# A nanobody against Na(+)-translocating NADH-quinone reductase subunit F

Target, from Mesonia (possibly one domain of the subunit): MRSLTPRFDHAISQLYKAFHSNQLNPECHSQCAVGNICNNSTAWQYLTDHHGSGKLSYVGLIHQRLGRKFYGFQPIELLEIEQTFLKGCGYKTPLAHYKKKGKNTKDDLFNGLTEVISYLCKLEKIDNIMDCSQIFNYNVNHTPEKELSILEKL

Starting nanobody: QVQLQESGGGLVQAGGSLRLSCAVSGSISGIIAMDWYRQAPGKQRELVASLFSNGGTEYADSVKGRFTITRDNAKNTVYLQMNSLKPEDTAVYYCHAFRRLGSDIADGAEYWGQGTQVTVSS

A model of the two together, with the target as the first chain:
Amino acid sequence: MRSLTPRFDHAISQLYKAFHSNQLNPECHSQCAVGNICNNSTAWQYLTDHHGSGKLSYVGLIHQRLGRKFYGFQPIELLEIEQTFLKGCGYKTPLAHYKKKGKNTKDDLFNGLTEVISYLCKLEKIDNIMDCSQIFNYNVNHTPEKELSILEKL
Amino acid sequence: QVQLQESGGGLVQAGGSLRLSCAVSGSISGIIAMDWYRQAPGKQRELVASLFSNGGTEYADSVKGRFTITRDNAKNTVYLQMNSLKPEDTAVYYCHAFRRLGSDIADGAEYWGQGTQVTVSS
């Protein structure tokens, strides 16, 4: 049995807290998956050229080259976590520079989180047999129906 | 074109201090990072310190706490203050600039100085 690492536990804890406190917002750099893993600081936004970018900025590349880690993750790993979360929420990635109109249900956010768990398991070199419903104490379809979620499905 | 001219290298005893200077000229608008690299004989060039346009700094672990990168905007000059020098700090030190070429901060041009020798004797 492989024990989880401190970075895995930290990431899950921060995402759990954000998900249940309505602080998980895919359209806000400080409240997206990585923003929450990084304790909602502004540091993450300087490691990419814009929110939802597909590549590191020069600042981000320097931190990567220096071997810097943020809560146990390299800048490139944080980039992949964010891209994975956004794709799992249903966004077309990478996000454009201009403001994008959109809203996500709790189900959409949960789907993004399940994709992040899969990626984190890959990083830890463990099989992804995680029960994300138990990890996040959530089941799809119990979230109240939202007008925008209905419109997005139409 | 960005031109970089280093100065301030030399011979210094272990435990001593030295300040390197990098004068920056030419098309300096759009520079988003100024860095110092070093290359010891027989080794790969390595990043030592970075100063970003927002004022943030980063250092290689081997020099953190001993070296300080600063900027004088009036003189267009970047400095590397090197304290508590060790023989392993012996290298050619290079000034480097990263200049953004467009709206994306991920793409740009790199510029290098000619280098200045720092030799730390025991």
């Amino acid at each position: 049995m492989r024990s989880l690492t401190p970075r895995f536990d930290h990431a899950i804890s921060q995402l759990y807290k954000a998900f249940h406190s309505n602080q998980l917002n895919p359209e806000c750099h400080s409240q997206c998956a990585v923003g929450n893993i990084c304790n909602n600081s502004t540091a993450w936004q300087y490691l990419t050229d814009h929110h939802g970018s597909g590549k590191l900025s020069y600042v981000g590349l320097i931190h990567q080259r220096l071997g810097r880690k943020f809560y146990g993750f390299q800048p490139i790993e944080l980039l992949e976590i964010e891209q994975t979360f956004l794709k799992g929420c249903g966004y077309k990635t990478p996000l454009a520079h201009y403001k994008k109109k959109g809203k996500n249900t709790k189900d959409d956010l949960f789907n993004g989180l399940t994709e992040v768990i899969s990626y984190l398991c890959k990083l830890e070199k463990i099989d992804n047999i995680m029960d994300c419903s138990q990890i996040f104490n959530y089941n799809v379809n119990h979230t109240p129906e939202k007008e925008l979620s209905i419109l997005e499905k139409l | 074109q960005v031109q970089l001219q280093e100065s301030g290298g030399g011979l210094v005893q272990a435990g001593g201090s030295l300040r390197l200077s990098c004068a920056v000229s030419g098309s300096i608008s759009g520079i988003i990072a100024m860095d110092w690299y070093r290359q010891a004989p027989g080794k790969q060039r390595e990043l030592v310190a970075s100063l970003f346009s927002n004022g943030g700094t980063e250092y290689a672990d081997s020099v953190k706490g001993r070296f300080t990168i600063t900027r004088d905007n009036a003189k267009n000059t970047v400095y590397l203050q090197m304290n508590s020098l060790k023989p392993e700090d012996t290298a050619v030190y290079y000034c480097h600039a990263f200049r953004r070429l467009g709206s994306d901060i991920a793409d740009g041009a790199e510029y290098w100085g000619q280098g200045t020798q720092v030799t730390v004797s025991s």

The site lay on a target helix bearing Tyr58, Val59, Ile62 and Leu66, flanked by charged loop residues Asp49, Lys55 and Arg68. The binder met it with all three CDR loops and part of its framework. Numbering is sequential along each chain and follows no antibody scheme.

Every structure and outcome here is a prediction drawn from a modeled interface, not a measurement. Each mutant was made from the incumbent, the best design up to that point.

## 1. D35W and S50A

Predicted affinity was lower with D35W in CDR1 and S50A in CDR2, so the starting design stayed. Binder Asp35 had hydrogen-bonded to target Tyr58, while binder Ser50 grazed target Ile62. The mutant could not be placed reliably, perhaps because tryptophan crowded the tyrosine.

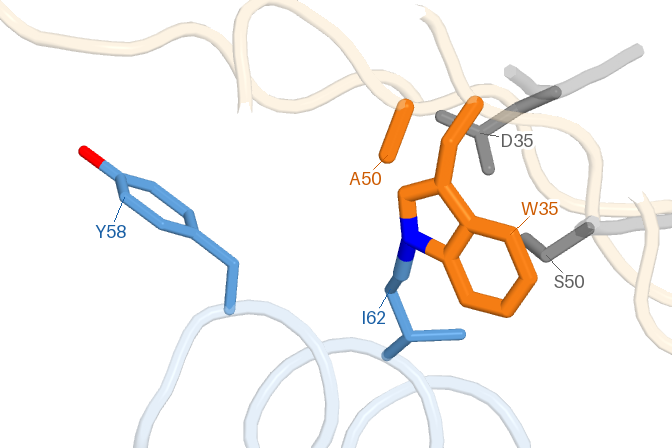
D35W and S50A beside target Tyr58 and Ile62, with old side chains gray, new ones orange and target residues blue. In every panel, a dashed line is a polar contact in that particular model; some don't hold up in repeat predictions, and the text doesn't count them.

## 2. A33G and R99Q

A33G in CDR1 and R99Q in CDR3 were predicted to be beneficial, and both were carried forward. Binder Ala33 had rested against target Tyr58, which glycine scarcely reached; position 99 made no lasting contact in either form. Elsewhere, binder Phe52 gained packing with target Tyr58, binder Ser50 settled against target Ile62, and binder Glu110 formed a salt bridge to target Arg65. Removing a methyl group may have let the helix sit closer, although neither mutation was tested alone.

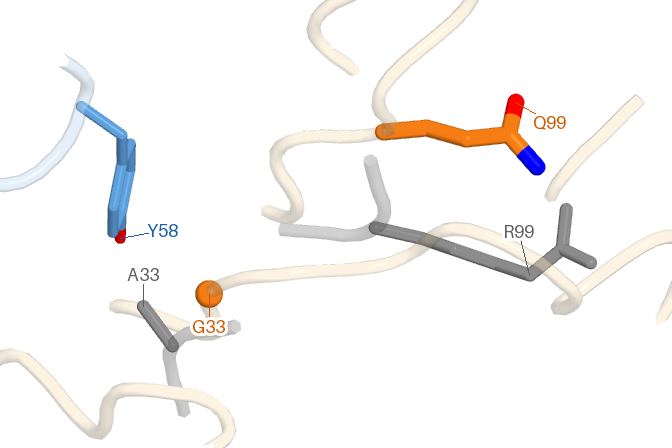
A33G and R99Q, shown with target Tyr58.

## 3. G30N, I32L and S103R

With G30N and I32L in CDR1 and S103R in CDR3, predicted affinity was higher, and this mutant became the incumbent. Binder Leu32 lay against target Tyr58 as isoleucine had, and position 30 remained without a stable partner. Binder Arg103 reached target His97, a contact serine had lacked, and binder Ile105 gained a backbone hydrogen bond to target Asp49. The added CDR3 contacts plausibly helped.

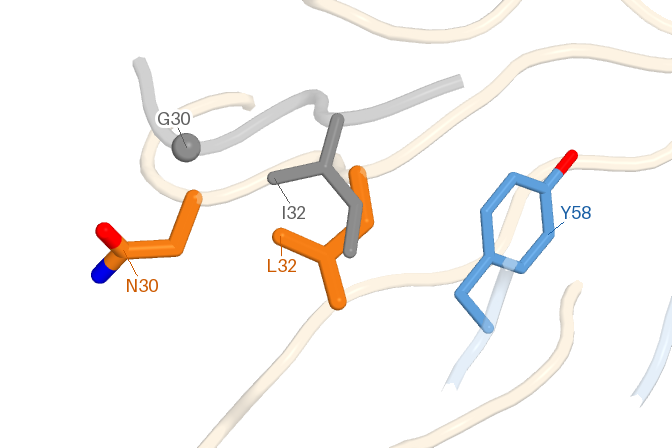
I32L and G30N, shown with target Tyr58.

## 4. E58H, R103Y and E110Q

The combination of E58H in CDR2 with R103Y and E110Q in CDR3 was predicted to be strongly deleterious. Binder Glu58 had hydrogen-bonded to target His63 and paired with target Arg68, while binder Arg103 and Glu110 had engaged target His97 and Arg65. No dependable pose remained. Removing two carboxylates that faced arginines was a likely cause.

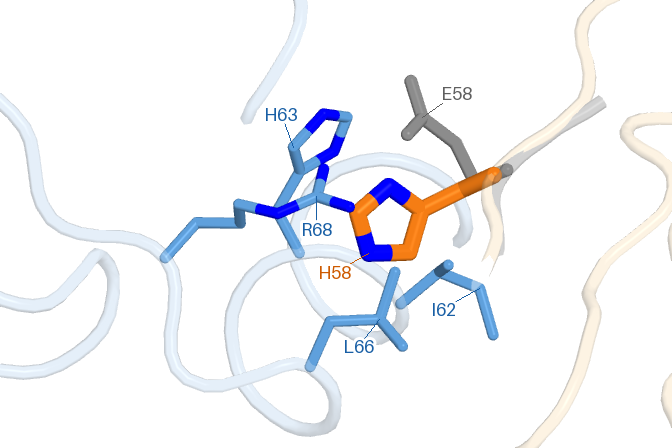
E58H laid onto the incumbent's pose, near target Ile62, His63, Leu66 and Arg68.

## 5. N30G, E58Y and I105F

N30G, E58Y and I105F gave lower predicted affinity, and the binder adopted a different pose. Tyrosine at binder position 58 lay against target Ala43 and Phe70, replacing glutamate's links to His63 and Arg68. Binder Ile105 had contacted target Asp49 and Lys55 through Tyr58; phenylalanine instead met Tyr58, Leu61, Ile62 and Arg65. Binder position 30 stayed unengaged. The new aromatic packing apparently did not repay the lost contacts.

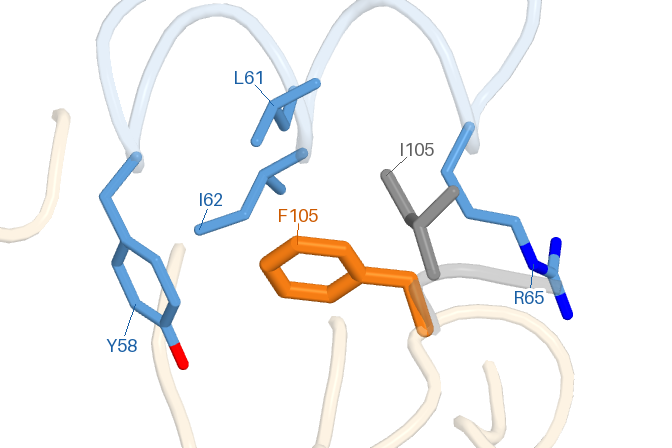
I105F with target Tyr58, Leu61, Ile62 and Arg65, the old binder laid onto the new pose.

## 6. S50T and F98L

S50T together with F98L in CDR3 was predicted to be deleterious. Binder Thr50 kept serine's contact with target Ile62 and added one with Tyr58. Binder Leu98 still touched target Tyr58 but no longer reached Leu61, as phenylalanine had. A ring spanning both helix residues may have been worth more than threonine's extra methyl group.

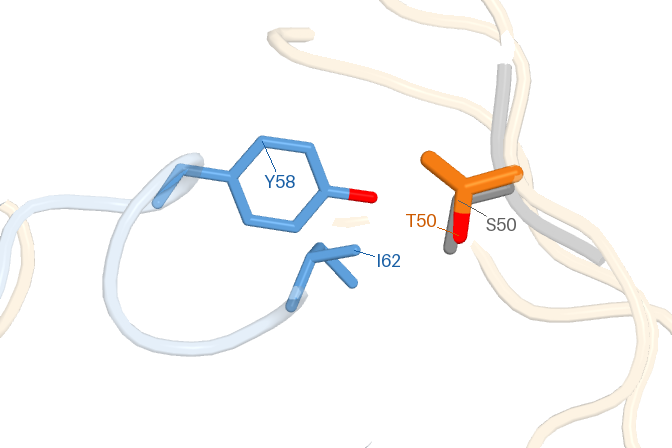
S50T beside target Tyr58 and Ile62.

## 7. L32S and F52L

Predicted affinity was much lower after L32S and the CDR2 mutation F52L. Binder Leu32 had leaned on target Tyr58, and binder Phe52 had covered target Tyr58, Val59 and Ile62. Both mutations withdrew nonpolar surface from the same patch, which could explain why no convincing complex emerged.

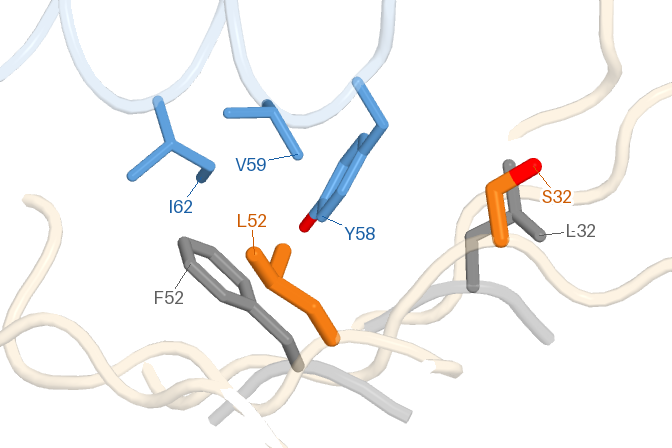
F52L and L32S with target Tyr58, Val59 and Ile62.

## 8. G33N, F52L and R103A

G33N, F52L and R103A were jointly predicted to be highly deleterious, leaving the pose uncertain. The mutant put a side chain where binder Gly33 had skirted target Tyr58, removed the binder's Phe52 ring from the helix, and truncated the arginine that touched target His97. Any of these could have contributed.

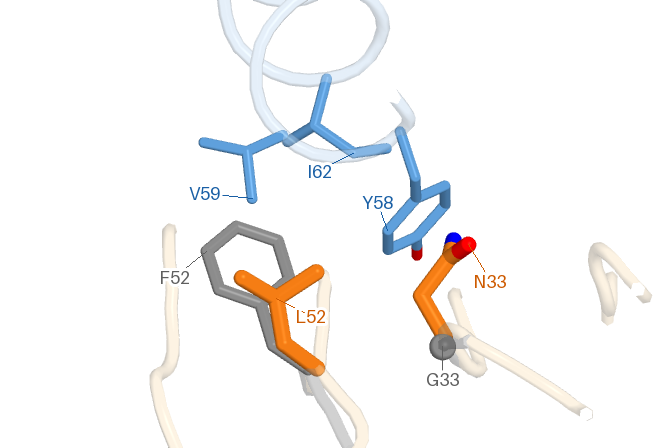
F52L and G33N laid onto the incumbent's pose, beside target Tyr58, Val59 and Ile62.

## 9. G33V, D35Y and S50A

The mutant carrying G33V, D35Y and S50A had far lower predicted affinity and no trustworthy placement. Binder Gly33 and Asp35 had bordered target Tyr58, the latter through a hydrogen bond, and binder Ser50 had met target Ile62. Enlarging two neighbors of the tyrosine probably left it too little room.

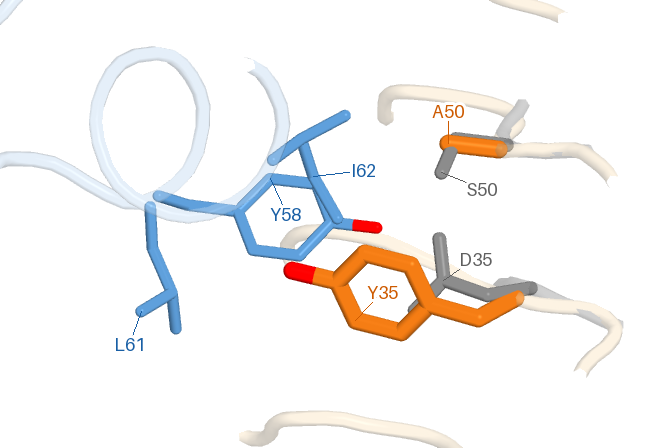
D35Y and S50A laid onto the incumbent's pose, with target Tyr58, Leu61 and Ile62.

## 10. F98W and D104N

Two CDR3 mutations, F98W and D104N, lowered predicted affinity. Binder Asn104 removed a negative charge near target Asp49, but only brushed that residue and His97. Binder Trp98 kept contact with target Tyr58 while losing Leu61, and binder Ile105 came away from Tyr58. The lost packing seemingly outweighed any relief of repulsion.

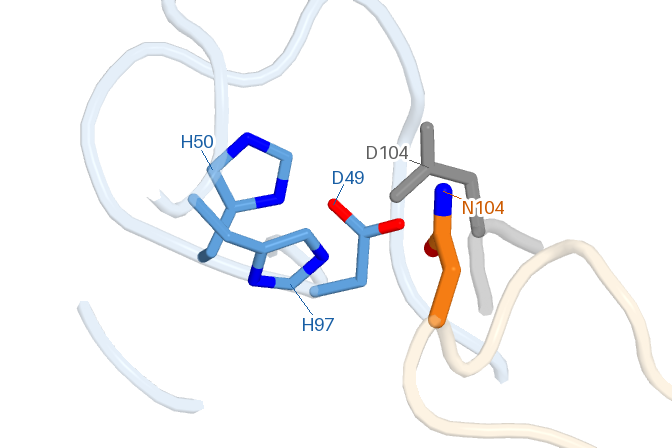
D104N near target Asp49, His50 and His97.

## 11. D35L and E110D

D35L with E110D was predicted to be severely deleterious, and the binder found no well-defined position. Leucine could not reproduce the hydrogen bond from binder Asp35 to target Tyr58. Aspartate preserved the charge of binder Glu110 but, one methylene shorter, may have fallen short of target Arg65.

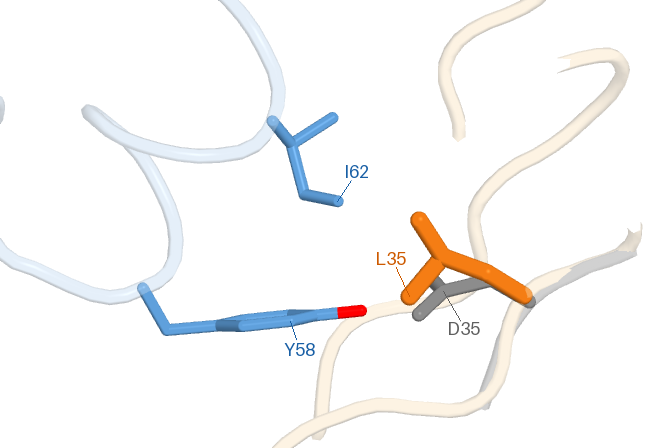
D35L laid onto the incumbent's pose, beside target Tyr58 and Ile62.

## 12. D35N and I105V

Predicted affinity was higher with D35N and I105V, and the mutant replaced the incumbent. Binder Asn35 retained the hydrogen bond to target Tyr58, and a neutral amide may be cheaper to bury than a carboxylate. Binder Val105 kept target Ser57 and Tyr58 but gave up isoleucine's contacts with Asp49, Lys55 and Leu56. Binder Asp104 now formed a salt bridge with target Lys55, while binder Ser50 eased away from target Ile62. Either easier burial or the new ion pair could have supplied the gain.

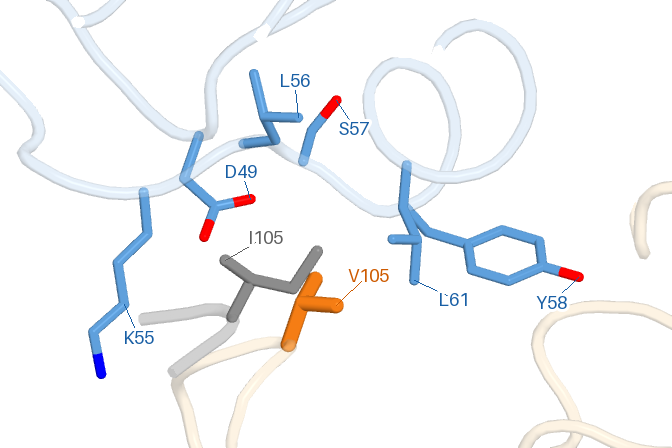
I105V among target Asp49, Lys55, Leu56, Ser57, Tyr58 and Leu61.

## 13. L32E and F52V

L32E and F52V were predicted to be deleterious. Binder Glu32 maintained leucine's packing against target Tyr58, whereas binder Val52 kept only Tyr58, losing Val59 and Ile62. Binder Ser50 and Glu58 picked up contacts with target Ile62, apparently without fully replacing the ring. The contacts did not establish why a pose survived here but not in the F52L mutants.

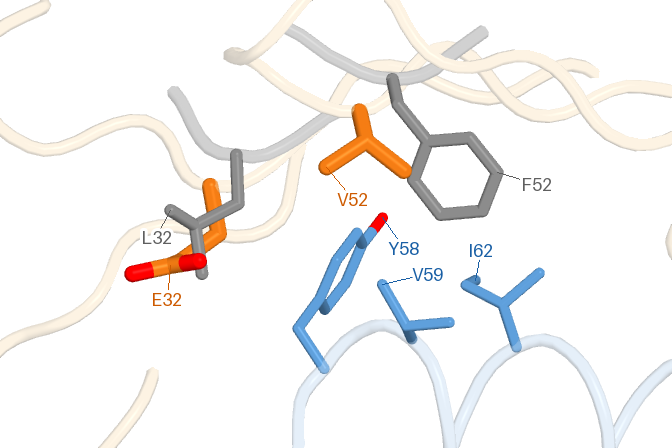
F52V and L32E with target Tyr58, Val59 and Ile62.

## 14. L32I and G33Q

Pairing L32I with G33Q left predicted affinity far lower and the binding mode unresolved. Binder Leu32 had pressed on target Tyr58, with binder Gly33 just touching it. Isoleucine had been accommodated at position 32 in earlier designs, so crowding by glutamine was the likelier cause.

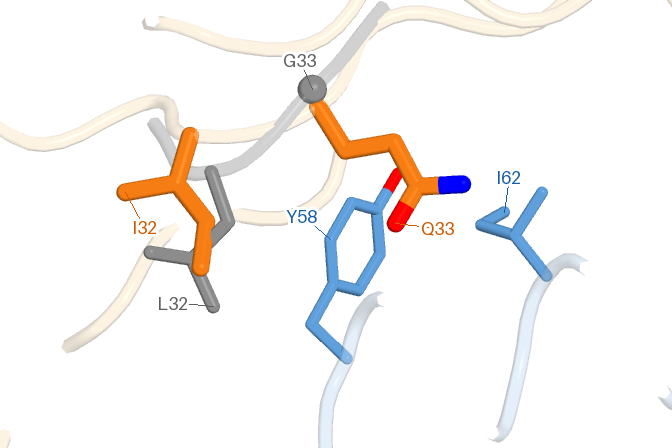
G33Q and L32I laid onto the incumbent's pose, near target Tyr58 and Ile62.

## 15. S50F and E110S

S50F and E110S were predicted to be strongly deleterious, with no reliable pose. Binder Ser50 had lightly touched target Tyr58 and Ile62, in a space perhaps too tight for phenylalanine. Serine at binder position 110 also removed the charge that paired with target Arg65.

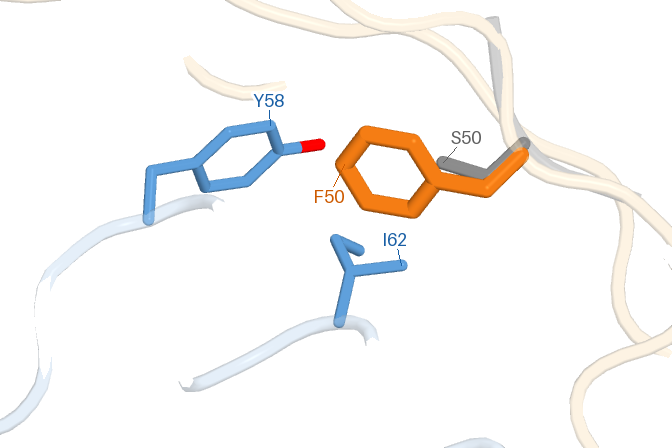
S50F laid onto the incumbent's pose, beside target Tyr58 and Ile62.

## 16. L32I and N35F

For L32I with N35F, predicted affinity was much lower, and the complex could not be modeled with confidence. Both binder positions had contacted target Tyr58. Isoleucine was a conservative exchange, whereas phenylalanine added bulk and removed asparagine's hydrogen-bonding group, making it the more probable cause.

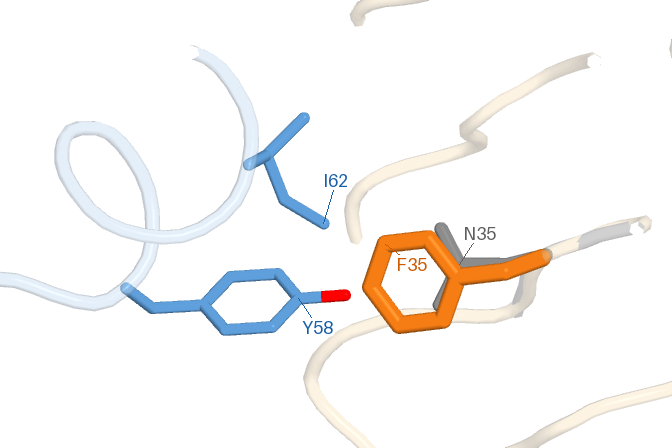
N35F laid onto the incumbent's pose, beside target Tyr58 and Ile62.

## What the target wants from a binder

The best design overall was mutant 12: QVQLQESGGGLVQAGGSLRLSCAVSGSISNILGMNWYRQAPGKQRELVASLFSNGGTEYADSVKGRFTITRDNAKNTVYLQMNSLKPEDTAVYYCHAFQRLGRDVADGAEYWGQGTQVTVSS

It carried G30N, I32L, A33G, D35N, R99Q, S103R and I105V. Its predicted affinity was far higher than that of the starting nanobody, and its interface was modeled with moderate confidence.

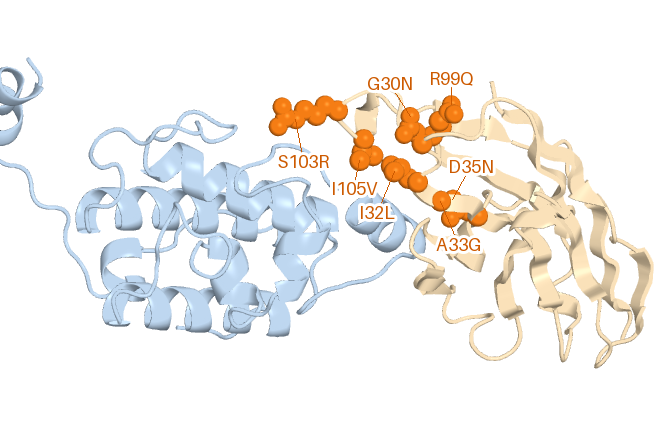
The final complex, with the target pale blue, the binder pale orange and side chains that differ from the start as orange spheres.

The predictions favored a close fit around target Tyr58: glycine at binder position 33, a compact hydrogen-bonding residue such as asparagine at 35, and aliphatic side chains at 32 and 105. Phenylalanines at binder positions 52 and 98 extended the packing to target Val59, Leu61 and Ile62, while framework Leu47 covered target Ile62 and Leu66.

Around this core, the models favored acidic binder residues, with Glu58, Asp104 and Glu110 facing target Arg68, Lys55 and Arg65, respectively. Because mutations always came in groups, these preferences remain inferences. On that evidence, a design should avoid bulk at binder positions 33, 35 and 50, replacement of either phenylalanine, and loss of the glutamates that reach the target's arginines.